Biochemist: The target is a ribosomal protein eL8/eL30/eS12/Gadd45 domain-containing protein, possibly just one domain of it: MNLQNLGLLKKAGKIIVGRKAIKYKKKKIKLIILARDLSYRSRRDIQLFAEKNGIDIIIGPTMSEIGEALGSRPVGIIGVCGPYHSLILRK

The starting binder is a nanobody: QVQLQESGGGLVQPGGSLRLSCAASGDVSSILRLGWYRQSPGKQRELVATILDDGTTDHVYSVKGRFTISRENAKNAWYLQMNSLKPEDTGVYYCHAVLKNTGESWGQGTQVTVSS

Backbone model:
Amino acid sequence: MNLQNLGLLKKAGKIIVGRKAIKYKKKKIKLIILARDLSYRSRRDIQLFAEKNGIDIIIGPTMSEIGEALGSRPVGIIGVCGPYHSLILRK
Amino acid sequence: QVQLQESGGGLVQPGGSLRLSCAASGDVSSILRLGWYRQSPGKQRELVATILDDGTTDHVYSVKGRFTISRENAKNAWYLQMNSLKPEDTGVYYCHAVLKNTGESWGQGTQVTVSS
Repeated sequence: MNLQNLGLLKKAGKIIVGRKAIKYKKKKIKLIILARDLSYRSRRDIQLFAEKNGIDIIIGPTMSEIGEALGSRPVGIIGVCGPYHSLILRK
Repeated sequence: QVQLQESGGGLVQPGGSLRLSCAASGDVSSILRLGWYRQSPGKQRELVATILDDGTTDHVYSVKGRFTISRENAKNAWYLQMNSLKPEDTGVYYCHAVLKNTGESWGQGTQVTVSS
């Protein structure tokens, strides 16, 4: 996973932050990134949502690391608008 | 598939300018992101500047205000305008494309030398 591209994608408006915003904008999202230190309950809730909506999920780094990459507070759940998720999955 | 070819490198004095070009051929519309990278002797290749297909750009701190990445859609070409060049900018400059469906392509590189 390429954290360097998270900042670029945030600047371009291609990153959706948080559970509520992701559910609201689900049609634009092709990938959900979950922080590895997210609780199992929170992870399961988003996994069910993603399966229902045909959205792929990956496990990313910690909430603090994701927040740092976005220039923000710790973040547990982010969505990536398509097709820009390709930049995250590249090495 | 996409092929990339850099040009515009050369020898320049400190404080001078160069404009690098990256010409693309093939399935150019599939390019999601183009980046300029450089490799100095004895160092790893590093990102310098990047541009998304929507026009959003970013530059690493060391070149901010001096280098500008841009695109000319009509020619399927990207540019790196390099101003106020310093000896530490010396290296081989590569263009790199990431495609919508995970493919990537590298150019062969063009030498930039900043020296008295």

Where do they meet?

Structural biologist: The site comprises the target's helical residues Asn5, Leu8, Leu9, Lys11, Ala12, Tyr84, Ser86 and Leu87, plus loop residues Lys14, Pro83 and Arg90. Numbering runs sequentially along each chain, without an antibody scheme. Every structure and effect on binding here comes from computation, not experiment.

Biochemist: What does swapping the binder's arginine 33 to glutamate do?

Structural biologist: It is predicted to weaken binding greatly. In CDR1, Arg33 hydrogen-bonds to target Asn5 and lies against Leu8 and Leu87. The mutant has no reliable placement, perhaps because a shorter, negative side chain suits this greasy, lysine-bordered patch poorly. The starting design remains our reference, the best so far, on which each mutant is built.

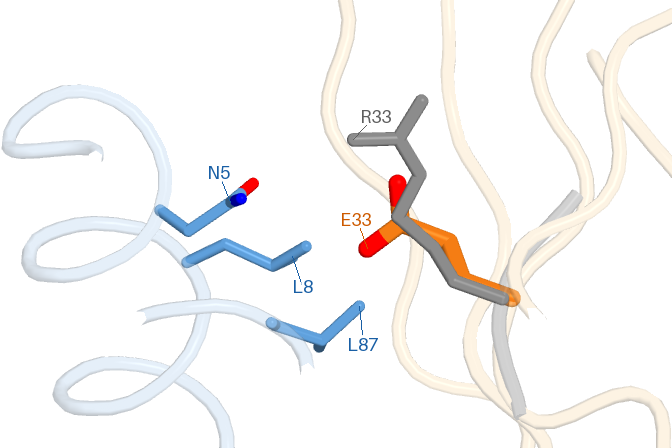
Arginine 33 to glutamate, overlaid on the reference pose, with the old side chain gray, the new one orange, and target Asn5, Leu8 and Leu87 blue. Here and below, any dashes link polar atoms that lie close in one sampled model; the description keeps to bonds found in a majority of the models.

Biochemist: How about aspartate 58 to tyrosine, valine 98 to isoleucine and threonine 102 to histidine?

Structural biologist: Together they are expected to hurt badly. Val98 in CDR3 rests against target Leu87 and Arg90, while binder Asp58 and Thr102 only graze the site. All three grow, so crowding is plausible, but no swap can be singled out.

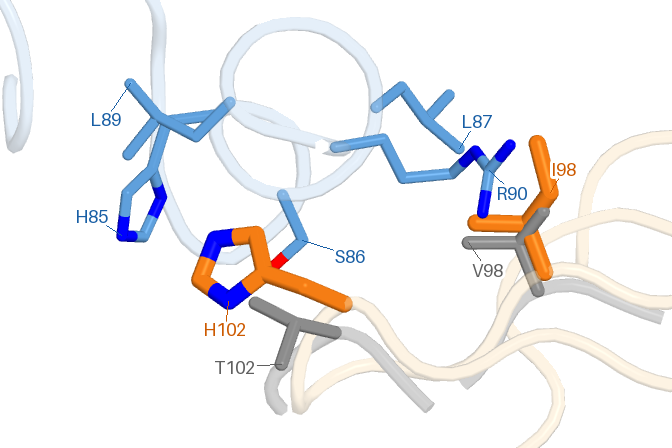
Valine 98 to isoleucine and threonine 102 to histidine, near target Ser86, Leu87 and Arg90.

Biochemist: And leucine 32 to tryptophan, arginine 33 to phenylalanine and aspartate 54 to tryptophan?

Structural biologist: That is predicted to be severely damaging. Binder Leu32 nestles against target Pro83, Tyr84 and Leu87, and Asp54 in CDR2 forms a salt bridge with target Lys14. The aromatic replacements remove two charges and may be too bulky, though their contacts cannot be assigned.

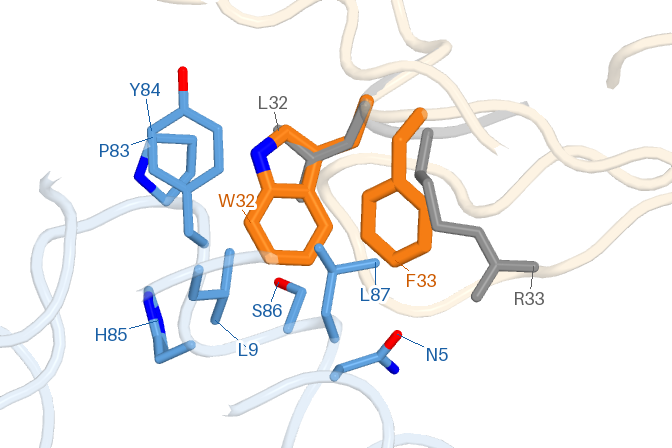
Leucine 32 to tryptophan and arginine 33 to phenylalanine, overlaid near target Asn5, Pro83, Tyr84 and Leu87.

Biochemist: What of arginine 33 to glutamine, threonine 56 to serine and lysine 100 to isoleucine?

Structural biologist: Predicted binding weakens sharply. Glutamine lacks arginine's reach and charge, and serine lacks the methyl of binder Thr56, a residue that sits against target Lys11 and Ala12. Binder Lys100 only skims target Pro83 and Ser86. Any of the swaps could contribute.

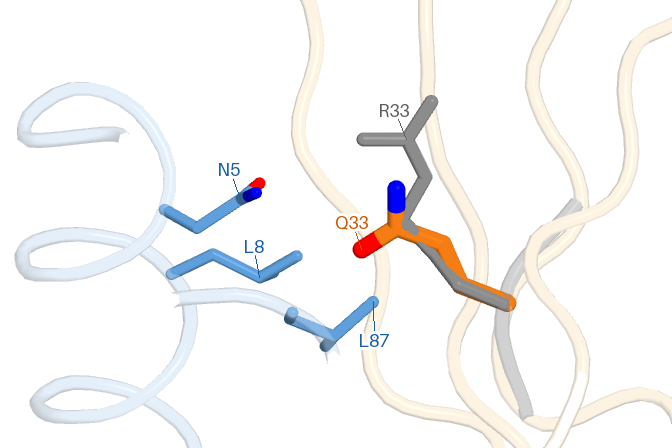
Arginine 33 to glutamine, overlaid beside target Asn5, Leu8 and Leu87.

Biochemist: Suppose arginine 33 to glutamine comes with asparagine 101 to aspartate and threonine 102 to alanine.

Structural biologist: This too is expected to hurt greatly. Binder Asn101 has no consistent partner and Thr102 is peripheral, so suspicion falls on losing Arg33, although that swap isn't isolated.

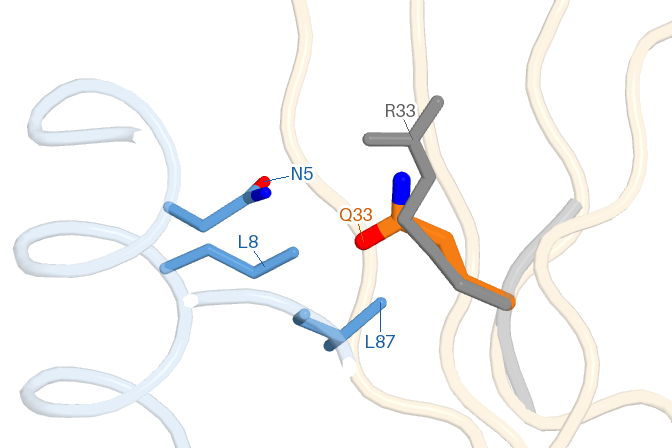
Arginine 33 to glutamine in this mutant, overlaid with target Asn5, Leu8 and Leu87.

Biochemist: What about aspartate 54 to glutamate, threonine 56 to asparagine and valine 98 to threonine?

Structural biologist: The combination is predicted to be very damaging. Glutamate's extra length may misalign the salt bridge to target Lys14, while the other swaps add polarity where the reference leans on target Ala12 and Leu87. Without a dependable bound structure, that remains inference.

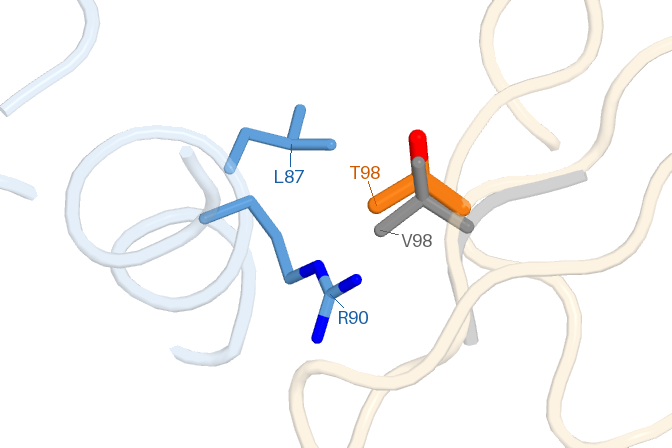
Valine 98 to threonine, overlaid near target Leu87 and Arg90.

Biochemist: And leucine 52 to isoleucine alone?

Structural biologist: It is predicted to weaken binding substantially. Leu52 in CDR2 meets target Leu8 and Leu9. Isoleucine is similarly hydrophobic but branches nearer the backbone, so shape probably matters here.

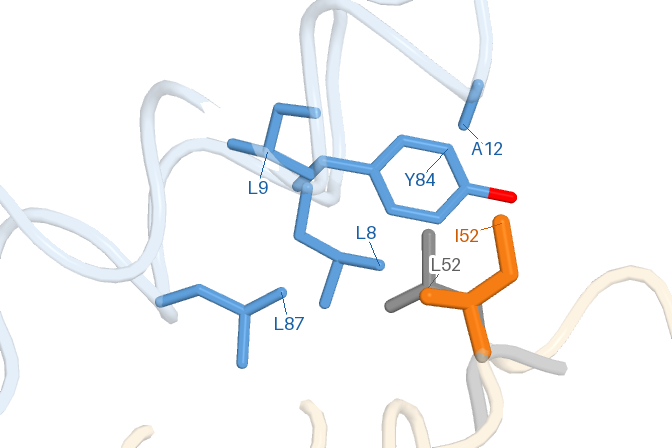
Leucine 52 to isoleucine, overlaid among target Leu8, Leu9, Ala12, Tyr84 and Leu87.

Biochemist: What happens with lysine 100 to valine?

Structural biologist: That is expected to help, and the mutant becomes the reference. Both side chains merely brush target Pro83 and Ser86 from CDR3, so contacts don't explain the gain. Shedding a flexible, positive side chain may be useful here.

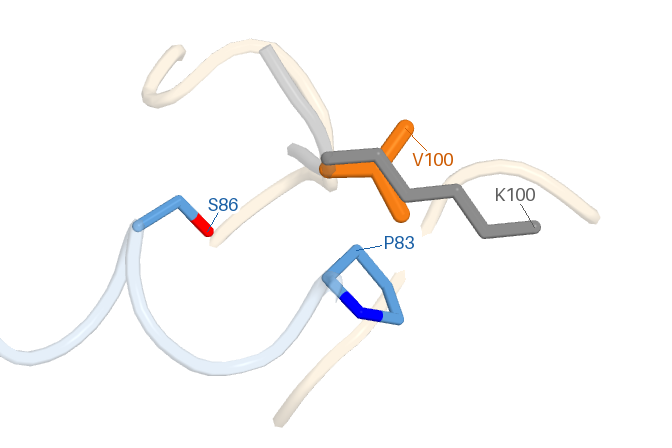
Lysine 100 to valine, beside target Pro83 and Ser86.

Biochemist: Take aspartate 58 to serine, valine 98 to phenylalanine and threonine 102 to leucine.

Structural biologist: They are expected to hurt severely. In this reference, Thr102 rests on target Ser86, and Val98 on target Leu87 and Arg90. The mutant has no convincing fit. Phenylalanine might overfill valine's space, but the other swaps could matter too.

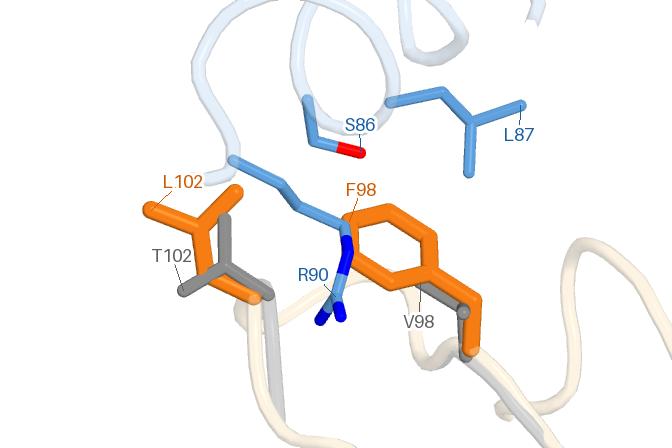
Threonine 102 to leucine and valine 98 to phenylalanine, overlaid near target Ser86, Leu87 and Arg90.

Biochemist: How does leucine 32 to tyrosine fare?

Structural biologist: Binding is predicted to weaken markedly. Leucine's niche against target Pro83, Tyr84 and Leu87 may not accommodate a rigid ring with a polar tip.

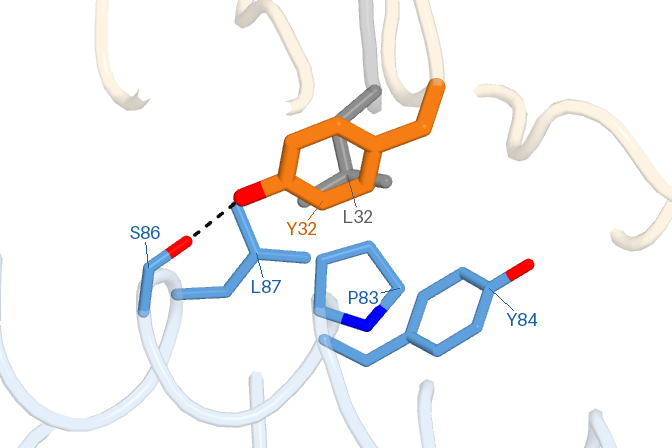
Leucine 32 to tyrosine, with target Pro83, Tyr84, Ser86 and Leu87.

Biochemist: And aspartate 58 to asparagine?

Structural biologist: It is predicted to be highly damaging. Asp58 in CDR2 scarcely reaches target Leu8 and Lys11, so contacts offer little explanation. Asparagine keeps the size but drops the charge, suggesting a longer-range attraction to that lysine.

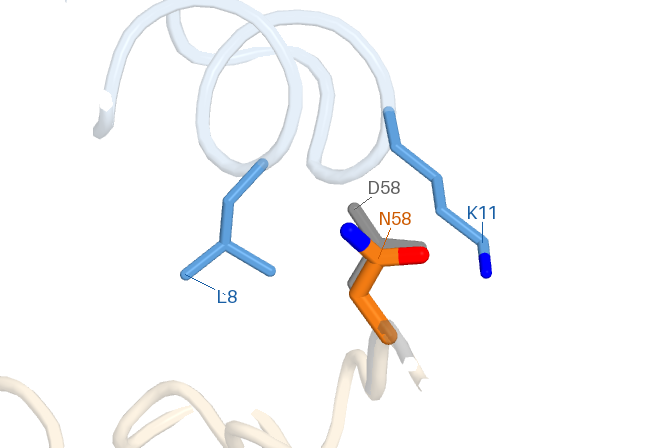
Aspartate 58 to asparagine, near target Leu8 and Lys11.

Biochemist: What about valine 100 to alanine?

Structural biologist: That is predicted to be tolerated, with little change, so the reference keeps valine. Alanine still grazes target Ser86 but no longer Pro83. The earlier gain may therefore owe more to removing lysine than to adding valine.

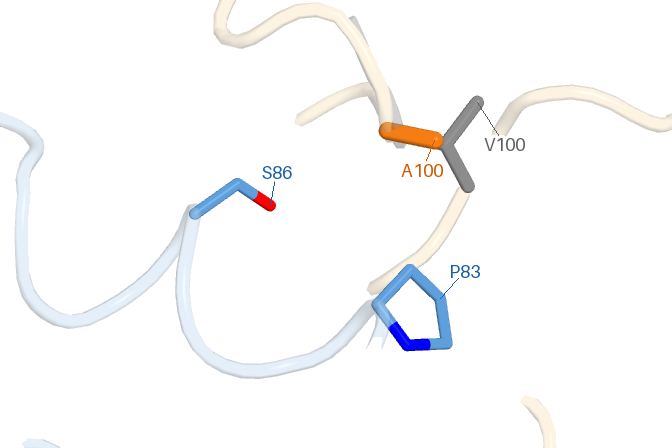
Valine 100 to alanine, beside target Pro83 and Ser86.

Biochemist: And leucine 32 to alanine?

Structural biologist: This swap is expected to hurt a great deal. A lone methyl probably cannot cover the surface that leucine buries on target Pro83, Tyr84 and Leu87.

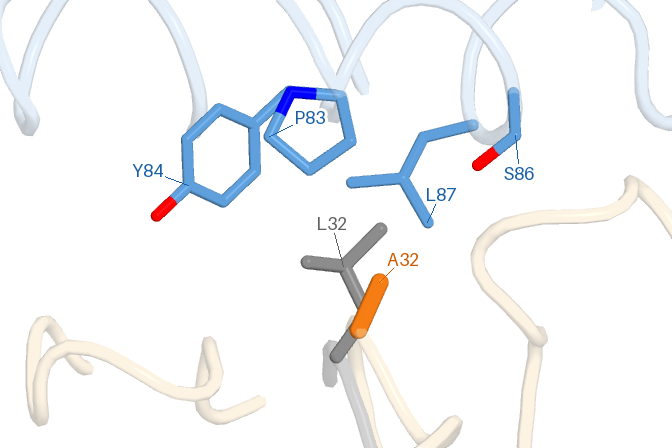
Leucine 32 to alanine, with target Pro83, Tyr84, Ser86 and Leu87.

Biochemist: What does leucine 32 to isoleucine do?

Structural biologist: Predicted binding is about unchanged, and the reference retains leucine. Isoleucine keeps the contacts with target Pro83, Tyr84 and Leu87, suggesting that a medium aliphatic side chain suffices. Elsewhere, binder Leu52 and Val100 settle against target Leu8 and Pro83 respectively, without evident benefit.

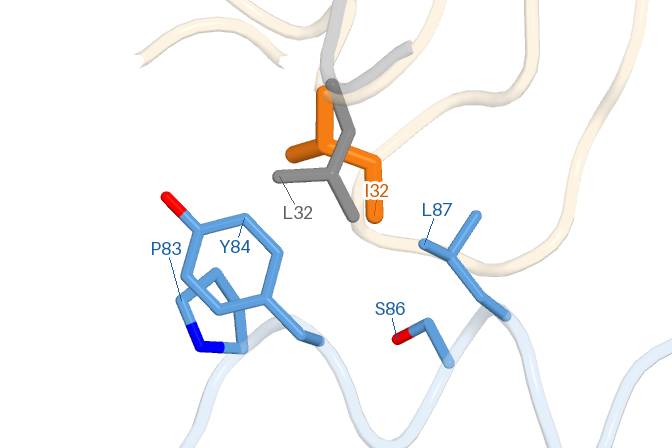
Leucine 32 to isoleucine, with target Pro83, Tyr84, Ser86 and Leu87.

Biochemist: How about leucine 99 to proline?

Structural biologist: It is predicted to be advantageous, and joins Val100 in the reference. Leu99 hardly meets target Ser86, whereas Pro99 makes a backbone hydrogen bond to target Arg90. Binder Leu52 and Val100 gain packing against target Leu8 and Pro83. In exchange, binder Thr102 loses its packing with target Ser86, and binder Glu104 its salt bridge to Arg90. Proline restricts the backbone and may favor a better-fitting CDR3 shape.

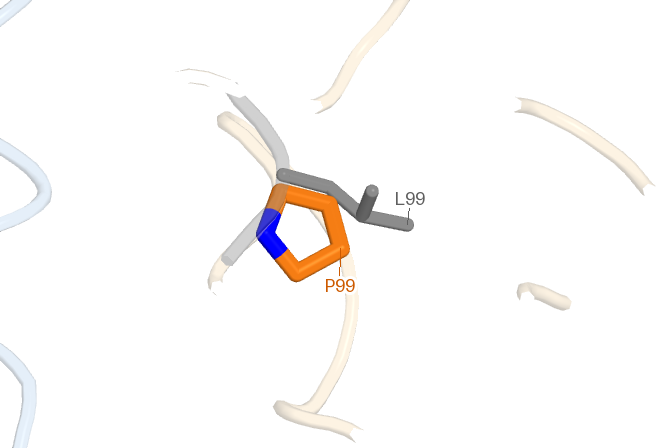
Leucine 99 to proline, with no target residue near enough to draw.

Biochemist: And arginine 33 to lysine, threonine 57 to tryptophan and glycine 103 to tyrosine?

Structural biologist: Together they are predicted to strengthen binding, and all are kept. Lys33 stays positive and lies against target Asn5 and Leu87, giving up arginine's hydrogen bond and its contact with Leu8. Trp57 preserves threonine's backbone hydrogen bond to target Lys11. Gly103 skims target Arg90, while Tyr103 has no stable partner. These contacts don't explain the gain, and no swap can take sole credit.

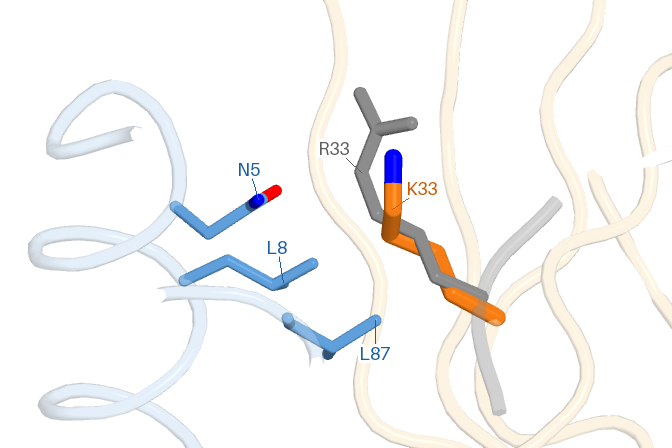
Arginine 33 to lysine, beside target Asn5, Leu8 and Leu87.

Biochemist: Which design comes out best overall?

Structural biologist: The one carrying Lys33, Trp57, Pro99, Val100 and Tyr103: QVQLQESGGGLVQPGGSLRLSCAASGDVSSILKLGWYRQSPGKQRELVATILDDGTWDHVYSVKGRFTISRENAKNAWYLQMNSLKPEDTGVYYCHAVPVNTYESWGQGTQVTVSS

It is predicted to bind far better than the start, with moderate confidence in the modelled interface.

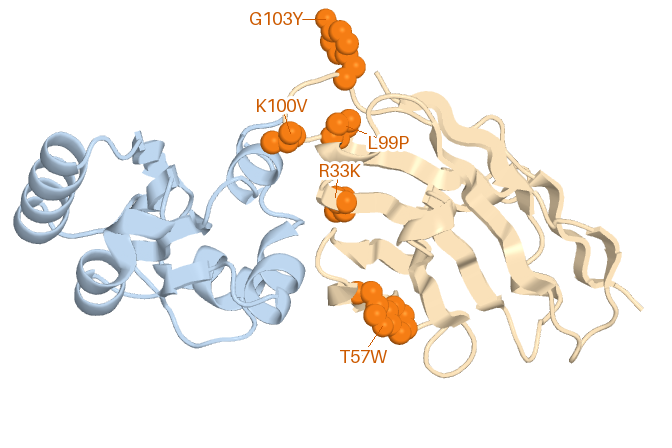
The whole final complex, with the target pale blue, the binder pale orange and side chains that differ from the start as orange spheres.

Biochemist: So what does this target want from a binder?

Structural biologist: The predictions favor closely fitted hydrophobic side chains: leucine or isoleucine at binder position 32 against target Pro83, Tyr84 and Leu87, leucine at 52 against target Leu8 and Leu9, and probably valine at 98, which only changes alongside other swaps.

Around these, they favor a positive residue at 33 and aspartate at 58. The best binder also retains Asp54 for target Lys14, Asp53 hydrogen-bonded to target Tyr84, and packing from Thr50 and Thr56, though none is examined alone. In CDR3, proline at 99 and a small nonpolar residue at 100 are preferred, with binder Pro99 and Thr102 making backbone hydrogen bonds to target Arg90.

They argue against alanine or aromatics at 32, glutamate at 33, isoleucine at 52 and neutralizing 58. Even a conservative swap can carry a large predicted cost here.